Interviewer: What is the target?

Designer: A bacterial SnoaL-like domain-containing protein, possibly just one domain of it.

Interviewer: And the site?

Designer: It combines loops, helices and neighbouring strands, with many nonpolar side chains. An 84-residue minibinder meets it mainly through its second and third helices. All structures and binding effects here are computed estimates, still in need of experimental testing.

Interviewer: The target sequence is: MQTAKTPAQLASFVSPQMVKEKRRDDWLALFAEDGVVQDPVGPSPFDPSGQGHRGKAAIAGFYDNIISKGGDFDFTIHASYPCGDECANVWVGRTTGPDGTVNETPMVTIYKVDSAGKILSLRAFWDFSRLLERMGN

The starting binder is: EEEEEEEEEREELLRKLRRLLRELEEAKERVDEGSPKSRIIEYLIRIVKKVLKLISSGNNIWLLKFLARFLIIYASAFVERIRE

This is the structural model for those sequences.
């Protein structure tokens, strides 16, 4: 893991690491009380209205219902662009299920933090339909 | 026995997904054509149909079943709000 240059970039590196290590409470502690997670951004099967998982209770629900049950998680950050209180990363998330199936999801994520370095917004851009198409192969 | 449990899980998922599809089709009739809600419902219908096709053809990948379960949870909750 490269050394982070800003609080936003630090949050963007630590967040997926806490997920990989299955550190639920440490991951949740990264978020501001009024933080928002959109994963993926826009209306999706995980968020049909597209309004996001708003507040720590909703973010914890997203972790408990989806992240914690998504198998073993690993990741590779290909590029990271810190800009002020935001950071954009180009990266791949990798999940390995108990059947040994590996799924790689290329993404762009944008983190925004408050003055204390807590995540105000995590927006993950990836294509749910393409995920289903890969399973058909 | 493990094969029987996997087949039971698959049949349960198919039943729940077919029910969800019917509920989405009914919900579509309750909203204005072309509205934001109508577009969300149409999107969810397309996804449910893709997942149904994959599971029906014998696809038993853990990730597919995982996604199917959360599709059922979140889309059903969305449909219930439209009924209210």
């Amino acid at each position: 893991m490269q050394t982070a240059k800003t609080p936003a970039q630090l949050a963007s590196f630590v967040s997926p690491q806490m997920v990989k290590e299955k550190r639920r409470d440490d991951w949740l502690a990264l978020f501001a009380e009024d933080g928002v997670v959109q994963d993926p951004v826009g209306p999706s099967p995980f968020d049909p209205s597209g309004q996001g998982h708003r507040g720590k209770a909703a973010i914890a629900g997203f972790y408990d219902n989806i992240i914690s049950k998504g198998g073993d998680f690993d990741f590779t950050i290909h590029a990271s662009y810190p800009c002020g209180d935001e950071c954009a990363n180009v990266w791949v998330g990798r999940t390995t299920g108990p059947d040994g199936t590996v799924n790689e999801t290329p993404m762009v994520t944008i983190y925004k933090v408050d003055s204390a370095g807590k995540i105000l917004s995590l927006r993950a851009f990836w294509d749910f339909s393409r995920l289903l198409e890969r399973m058909g192969n | 026995e493990e094969e029987e449990e996997e087949e039971e899980e698959r049949e349960e998922l198919l039943r729940k997904l077919r029910r969800l599809l019917r509920e989405l089709e009914e919900a579509k009739e309750r909203v204005d054509e072309g509205s934001p809600k109508s577009r969300i419902i149409e999107y969810l219908i397309r996804i449910v149909k893709k997942v149904l096709k994959l599971i029906s053809s014998g696809n038993n990948i853990w990730l597919l079943k995982f996604l199917a379960r959360f599709l059922i949870i979140y889309a059903s909750a969305f449909v219930e709000r439209i009924r209210e």

What does the binder mutation L44F do?

Designer: Predicted binding is about the same. On helix 2, leucine touches target P48, and the larger ring also reaches P45. However, binder Y74 loses contact with target F46 and I66, perhaps cancelling the gain. The starting design remains the parent sequence.

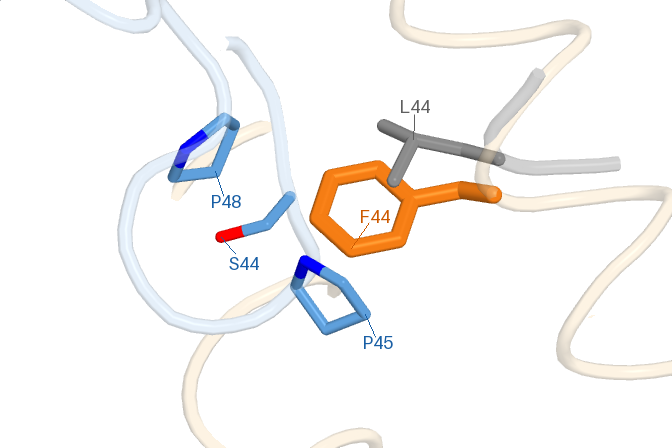
L44F beside target S44, P45 and P48, with the old side chain gray, the new one orange and target residues blue. Each close-up shows one of several predicted models, with close polar atoms joined by dashes; some don't hold up in repeat predictions, and the text doesn't count them.

Interviewer: What about W62F with Y74N, both on helix 3?

Designer: Predicted binding is stronger. F62 gives up tryptophan's contacts with target G70, G71 and G97, but keeps P98 and the backbone hydrogen bond to D99. N74 trades tyrosine's hydrogen bond to target N65 and packing against F46 and I66 for hydrogen bonds to the backbone of P45 and F46, staying against P48. A short amide may suit that loop, though neither mutation can be credited alone. Both enter the parent sequence.

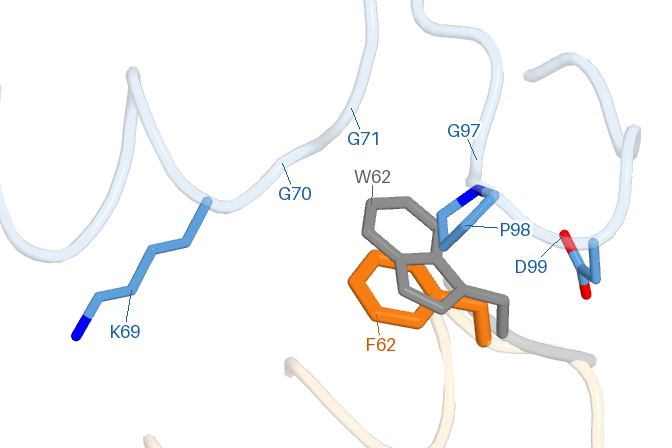
W62F near target G70, G71, G97, P98 and D99.

Interviewer: And L54N with F78V?

Designer: Predicted binding is much weaker, with no reliable placement of the binder. In the parent sequence, L54 on helix 2 rests against target L132 and M135, and F78 on helix 3 covers target P48. Both mutations remove nonpolar surface, so either could be responsible.

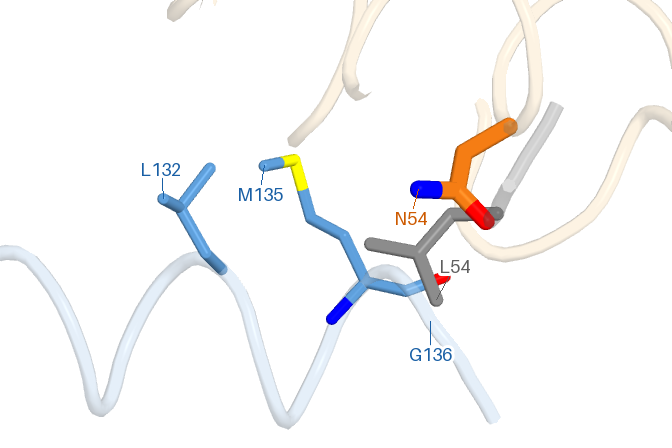
L54N near target L132, M135 and G136.

Interviewer: How does L71P fare?

Designer: It makes predicted binding far weaker and leaves the binder's position uncertain. Leucine lies against target P45. Proline cannot donate a backbone hydrogen bond, so it probably distorts helix 3 as well as losing that packing.

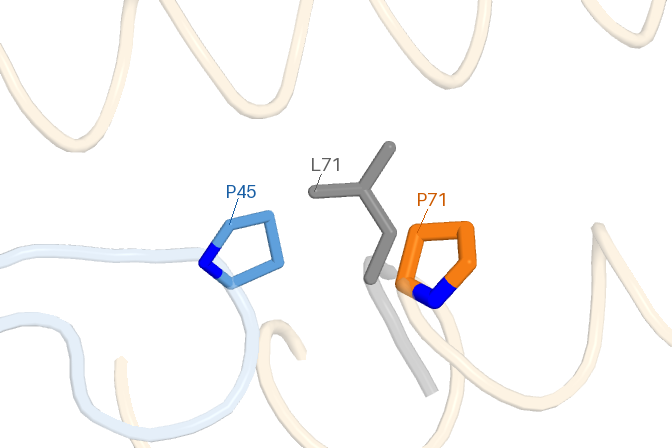
L71P beside target P45.

Interviewer: What happens with L67K?

Designer: Predicted binding is much weaker again, and no dependable complex emerges. From helix 3, leucine nestles among target F46, F128 and L131. Burying a charge in that oily pocket is likely to be costly.

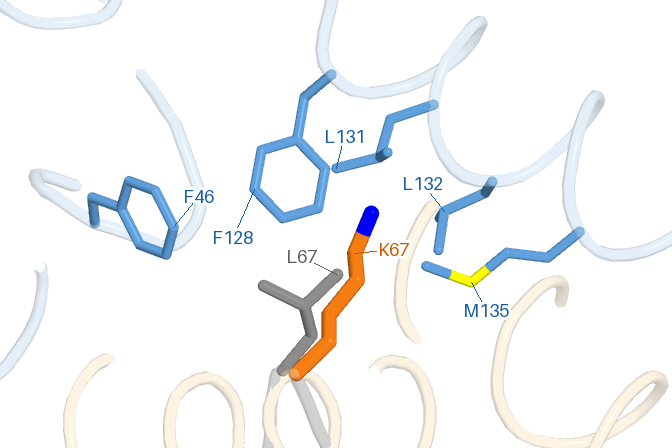
L67K, laid onto the parent sequence's pose, near target F46, F128, L131, L132 and M135.

Interviewer: And F62P?

Designer: This mutant has far weaker predicted binding, without a convincing fit. Proline removes the ring that meets target P98 and D99, and its constrained backbone may disrupt the hydrogen bond to D99.

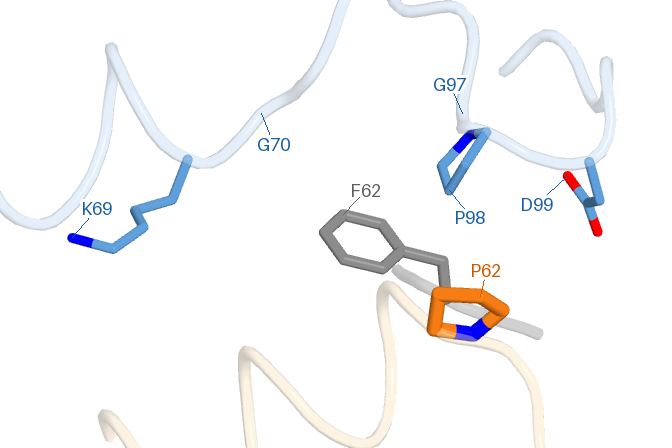
F62P near target G70, G97, P98 and D99.

Interviewer: What about N59W, in the loop between helices 2 and 3?

Designer: Predicted binding becomes much weaker, and the binding arrangement is unclear. Asparagine hydrogen-bonds to the backbone of target M135. Tryptophan may be too bulky there, or may upset the binder's turn.

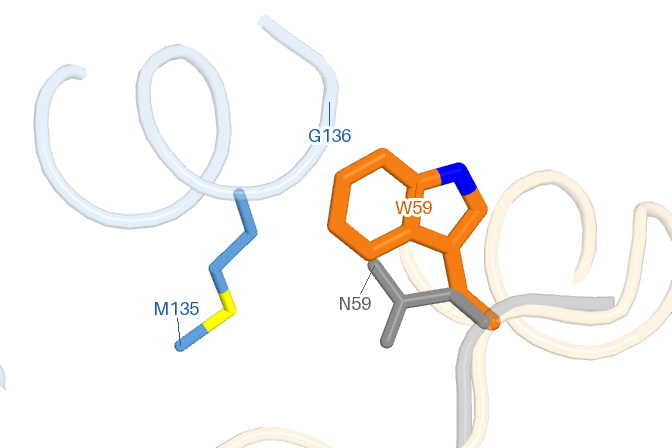
N59W beside target M135 and G136.

Interviewer: What do F62I and N74E do together?

Designer: They give far weaker predicted binding, with no trustworthy pose. Isoleucine replaces the flat ring against target P98 with a branched side chain. Glutamate cannot donate hydrogen bonds to the backbone of target P45 and F46 as asparagine does. Their effects can't be separated.

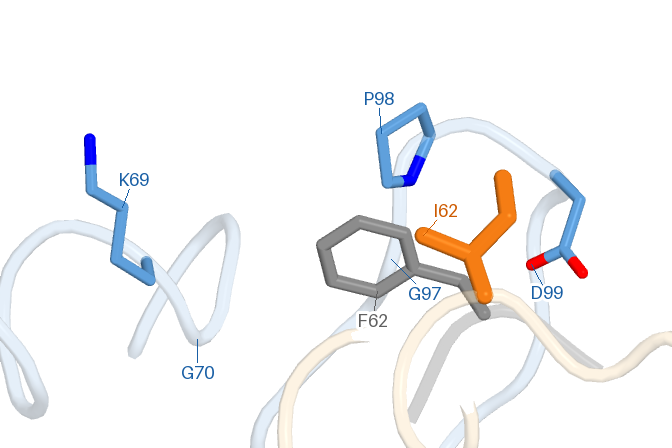
F62I near target G70, G97, P98 and D99.

Interviewer: And L44E with K50R, on helix 2?

Designer: Predicted binding is weaker. L44 only grazes target P48 in this parent sequence, and glutamate merely brushes S44, P45 and P48, bringing charge near the prolines. R50 keeps lysine's contact with target L132 but loses its salt bridge to E133. Binder N74 also loses its hydrogen bond to target P45. Either mutation might be the cause.

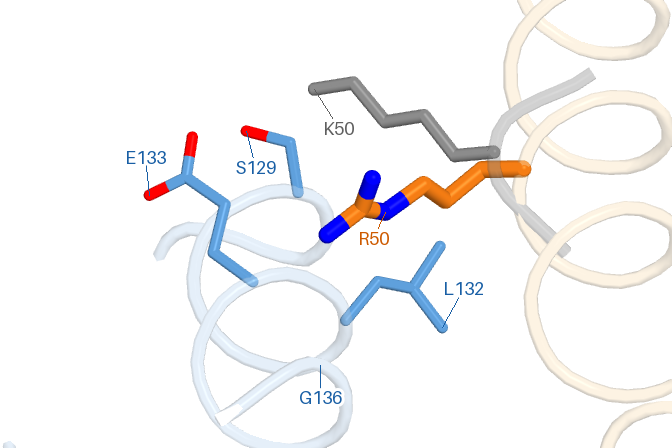
K50R near target S129, L132, E133 and G136.

Interviewer: What does L44F do now that the binder has F62 and N74?

Designer: This time predicted binding is stronger. Where leucine skims target P48, the ring settles against S44, P45 and P48, though binder N74 loses its hydrogen bond to target F46. Aromatic rings pack well on prolines, and Y74 is no longer there to be disturbed, which may explain the different result. F44 joins the parent sequence.

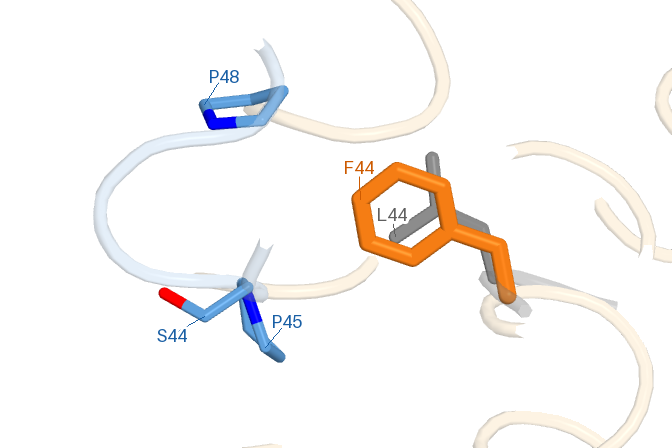
L44F beside target S44, P45 and P48.

Interviewer: How about F70V, on helix 3?

Designer: Stronger predicted binding results. Valine keeps phenylalanine's contacts with target F46 and I66 while leaving N65, and binder Y43 regains a contact with target P45. The smaller side chain may let the helices seat more comfortably. V70 is carried forward.

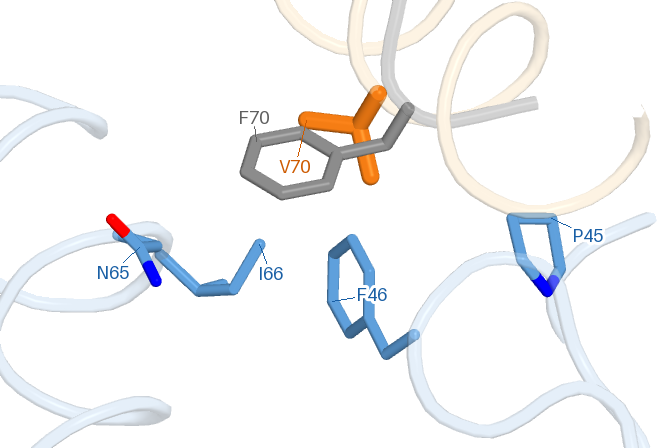
F70V near target P45, F46, N65 and I66.

Interviewer: And N60Q, in the binder's loop?

Designer: Predicted binding hardly changes. Asparagine makes only glancing contact with target D99, and glutamine has no consistent partner, so this position probably contributes little. N60 stays.

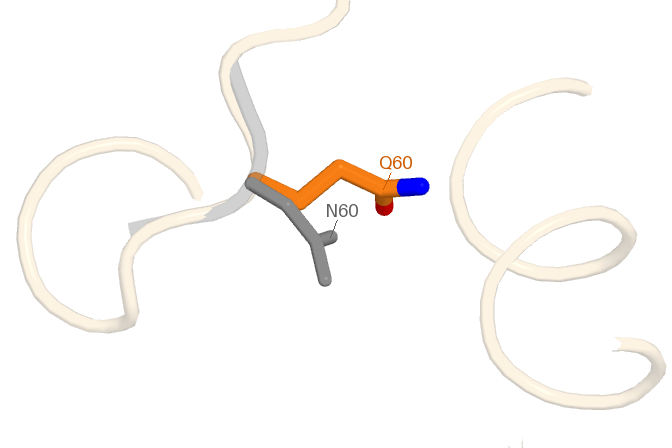
N60Q, with no target residue close enough to be drawn.

Interviewer: What about F78N?

Designer: Predicted binding is far weaker. Asparagine still touches target P48, but a small polar group probably covers it less well than a ring. On helix 2, binder I47 and L54 also lose contacts around target F128 to L132, suggesting a wider shift.

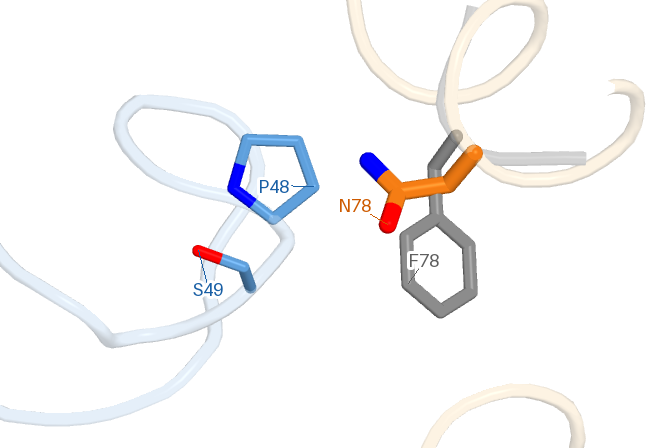
F78N beside target P48 and S49.

Interviewer: And F44V with F78T?

Designer: The pair makes predicted binding much weaker. V44 loses target S44 and P45 and scarcely reaches P48, while T78 still touches P48. Binder I47 again leaves target F128 and S129. Removing both rings plausibly loosens the hold on the proline loop, though each one's share is unknown.

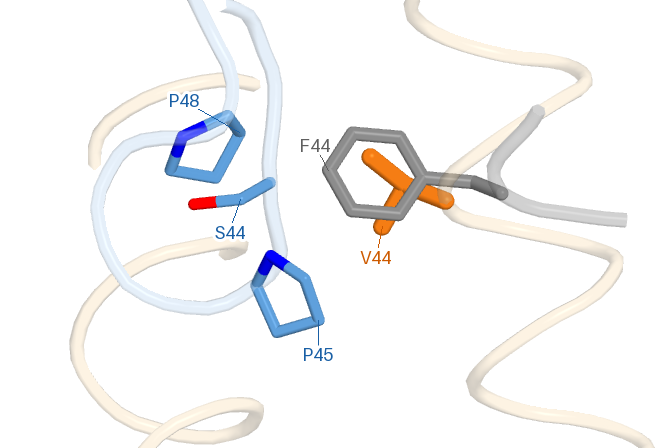
F44V beside target S44, P45 and P48.

Interviewer: What does F44Y do?

Designer: Predicted binding is much weaker. Tyrosine keeps phenylalanine's packing on target S44, P45 and P48 and adds a hydrogen bond to the S44 backbone, while binder I47 loses target F128. Stripping water from the hydroxyl might be costly, but the contacts don't explain so large a drop.

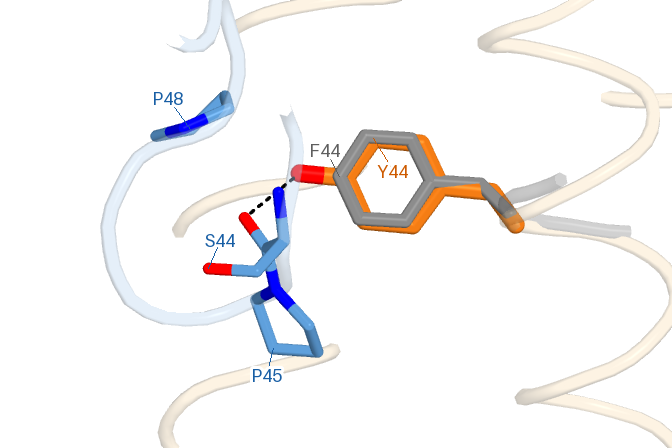
F44Y beside target S44, P45 and P48.

Interviewer: What about K50R by itself?

Designer: Predicted binding is essentially unchanged, so K50 stays. Like lysine, arginine touches target L132 and forms a salt bridge with E133, while packing on S129 gives way to a hydrogen bond to its backbone. This points to L44E as the likelier problem in the earlier pair, although the parent sequence differs.

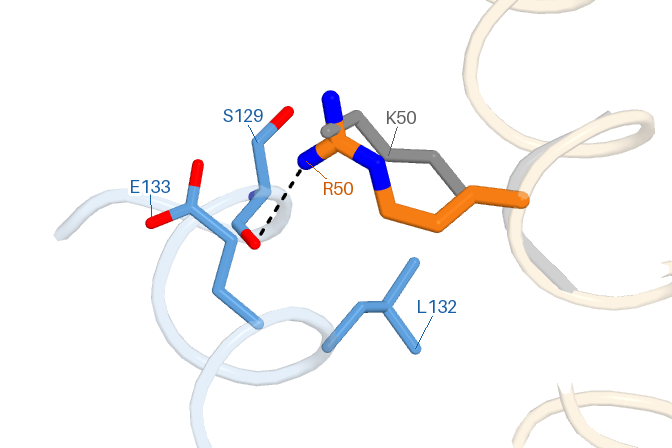
K50R near target S129, L132 and E133.

Interviewer: And K50Q?

Designer: Predicted binding holds level, and the mutation isn't kept. Glutamine loses the salt bridge to target E133, but hydrogen-bonds to the side chain and backbone of S129 and still touches L132. Positive charge appears dispensable here.

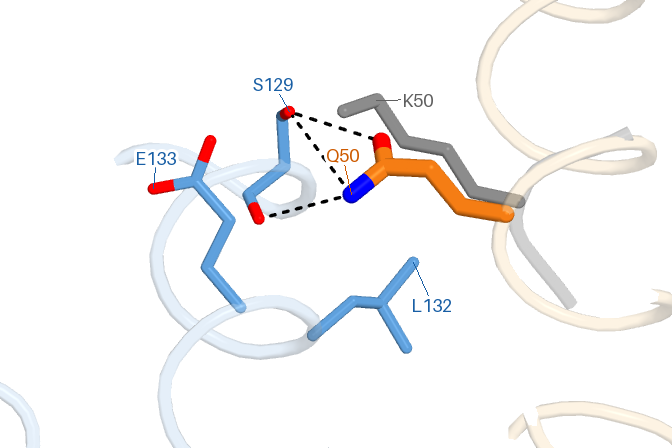
K50Q near target S129, L132 and E133.

Interviewer: How does Y43F, on helix 2, fare?

Designer: It gives weaker predicted binding. Tyrosine rests against target S44 and P45, whereas phenylalanine keeps only S44. The hydroxyl may extend the ring's reach or help orient it.

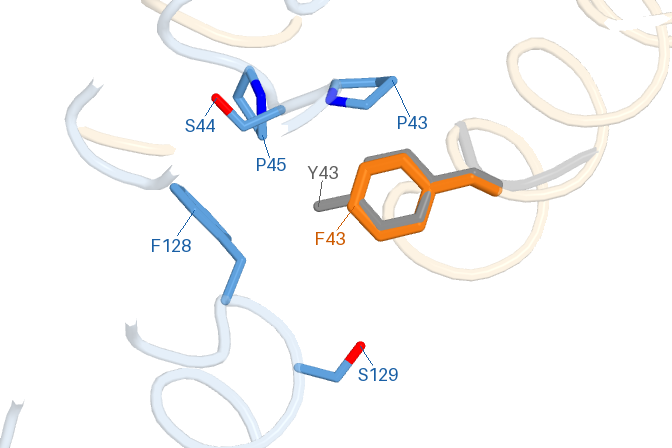
Y43F near target P43, S44, P45, F128 and S129.

Interviewer: And N59K?

Designer: Predicted binding is about the same, so N59 stays. Lysine exchanges the hydrogen bond to target M135's backbone for contact with G136. That bond seems replaceable, suggesting that tryptophan's trouble comes from its size or shape.

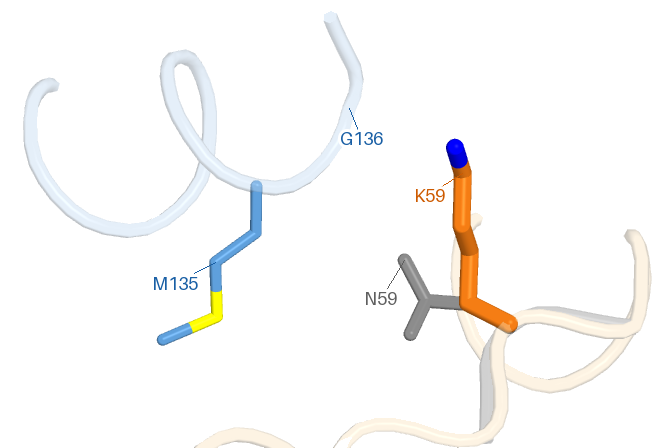
N59K beside target M135 and G136.

Interviewer: Which design comes out best overall?

Designer: The one carrying L44F, W62F, F70V and Y74N. Its predicted binding is much stronger than the starting design's, and its interface is modelled with confidence.

Its sequence is: EEEEEEEEEREELLRKLRRLLRELEEAKERVDEGSPKSRIIEYFIRIVKKVLKLISSGNNIFLLKFLARVLIINASAFVERIRE

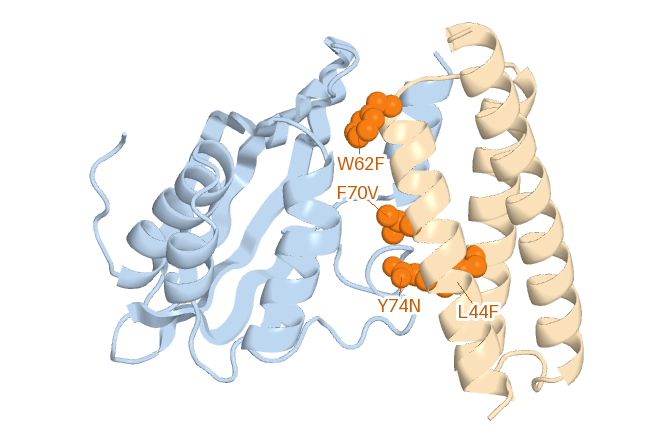
The final complex, with the target pale blue, the binder pale orange and side chains that differ from the start as orange spheres.

Interviewer: So what does this target want from a binder?

Designer: The predictions favor aromatic rings along the target loop from S44 to P48: binder Y43, F44 and F78, with the hydroxyl at 43 and not at 44. Binder L71 and the short amide of N74 meet the same loop.

They also favor nonpolar packing, with binder L67 among target F46, F128 and L131, and a compact V70 against target F46 and I66. Binder I47 and L54 cover the target helix around L132, and binder F62 meets target P98 and D99, though the evidence for these is less direct. Binder positions 50, 59 and 60 tolerate the polar alternatives tried alone.

The predictions argue against proline at binder 62 or 71, charge at 67 and probably 44, tryptophan at 59, and small side chains at 78. An extra hydrogen bond does not by itself make predicted binding stronger.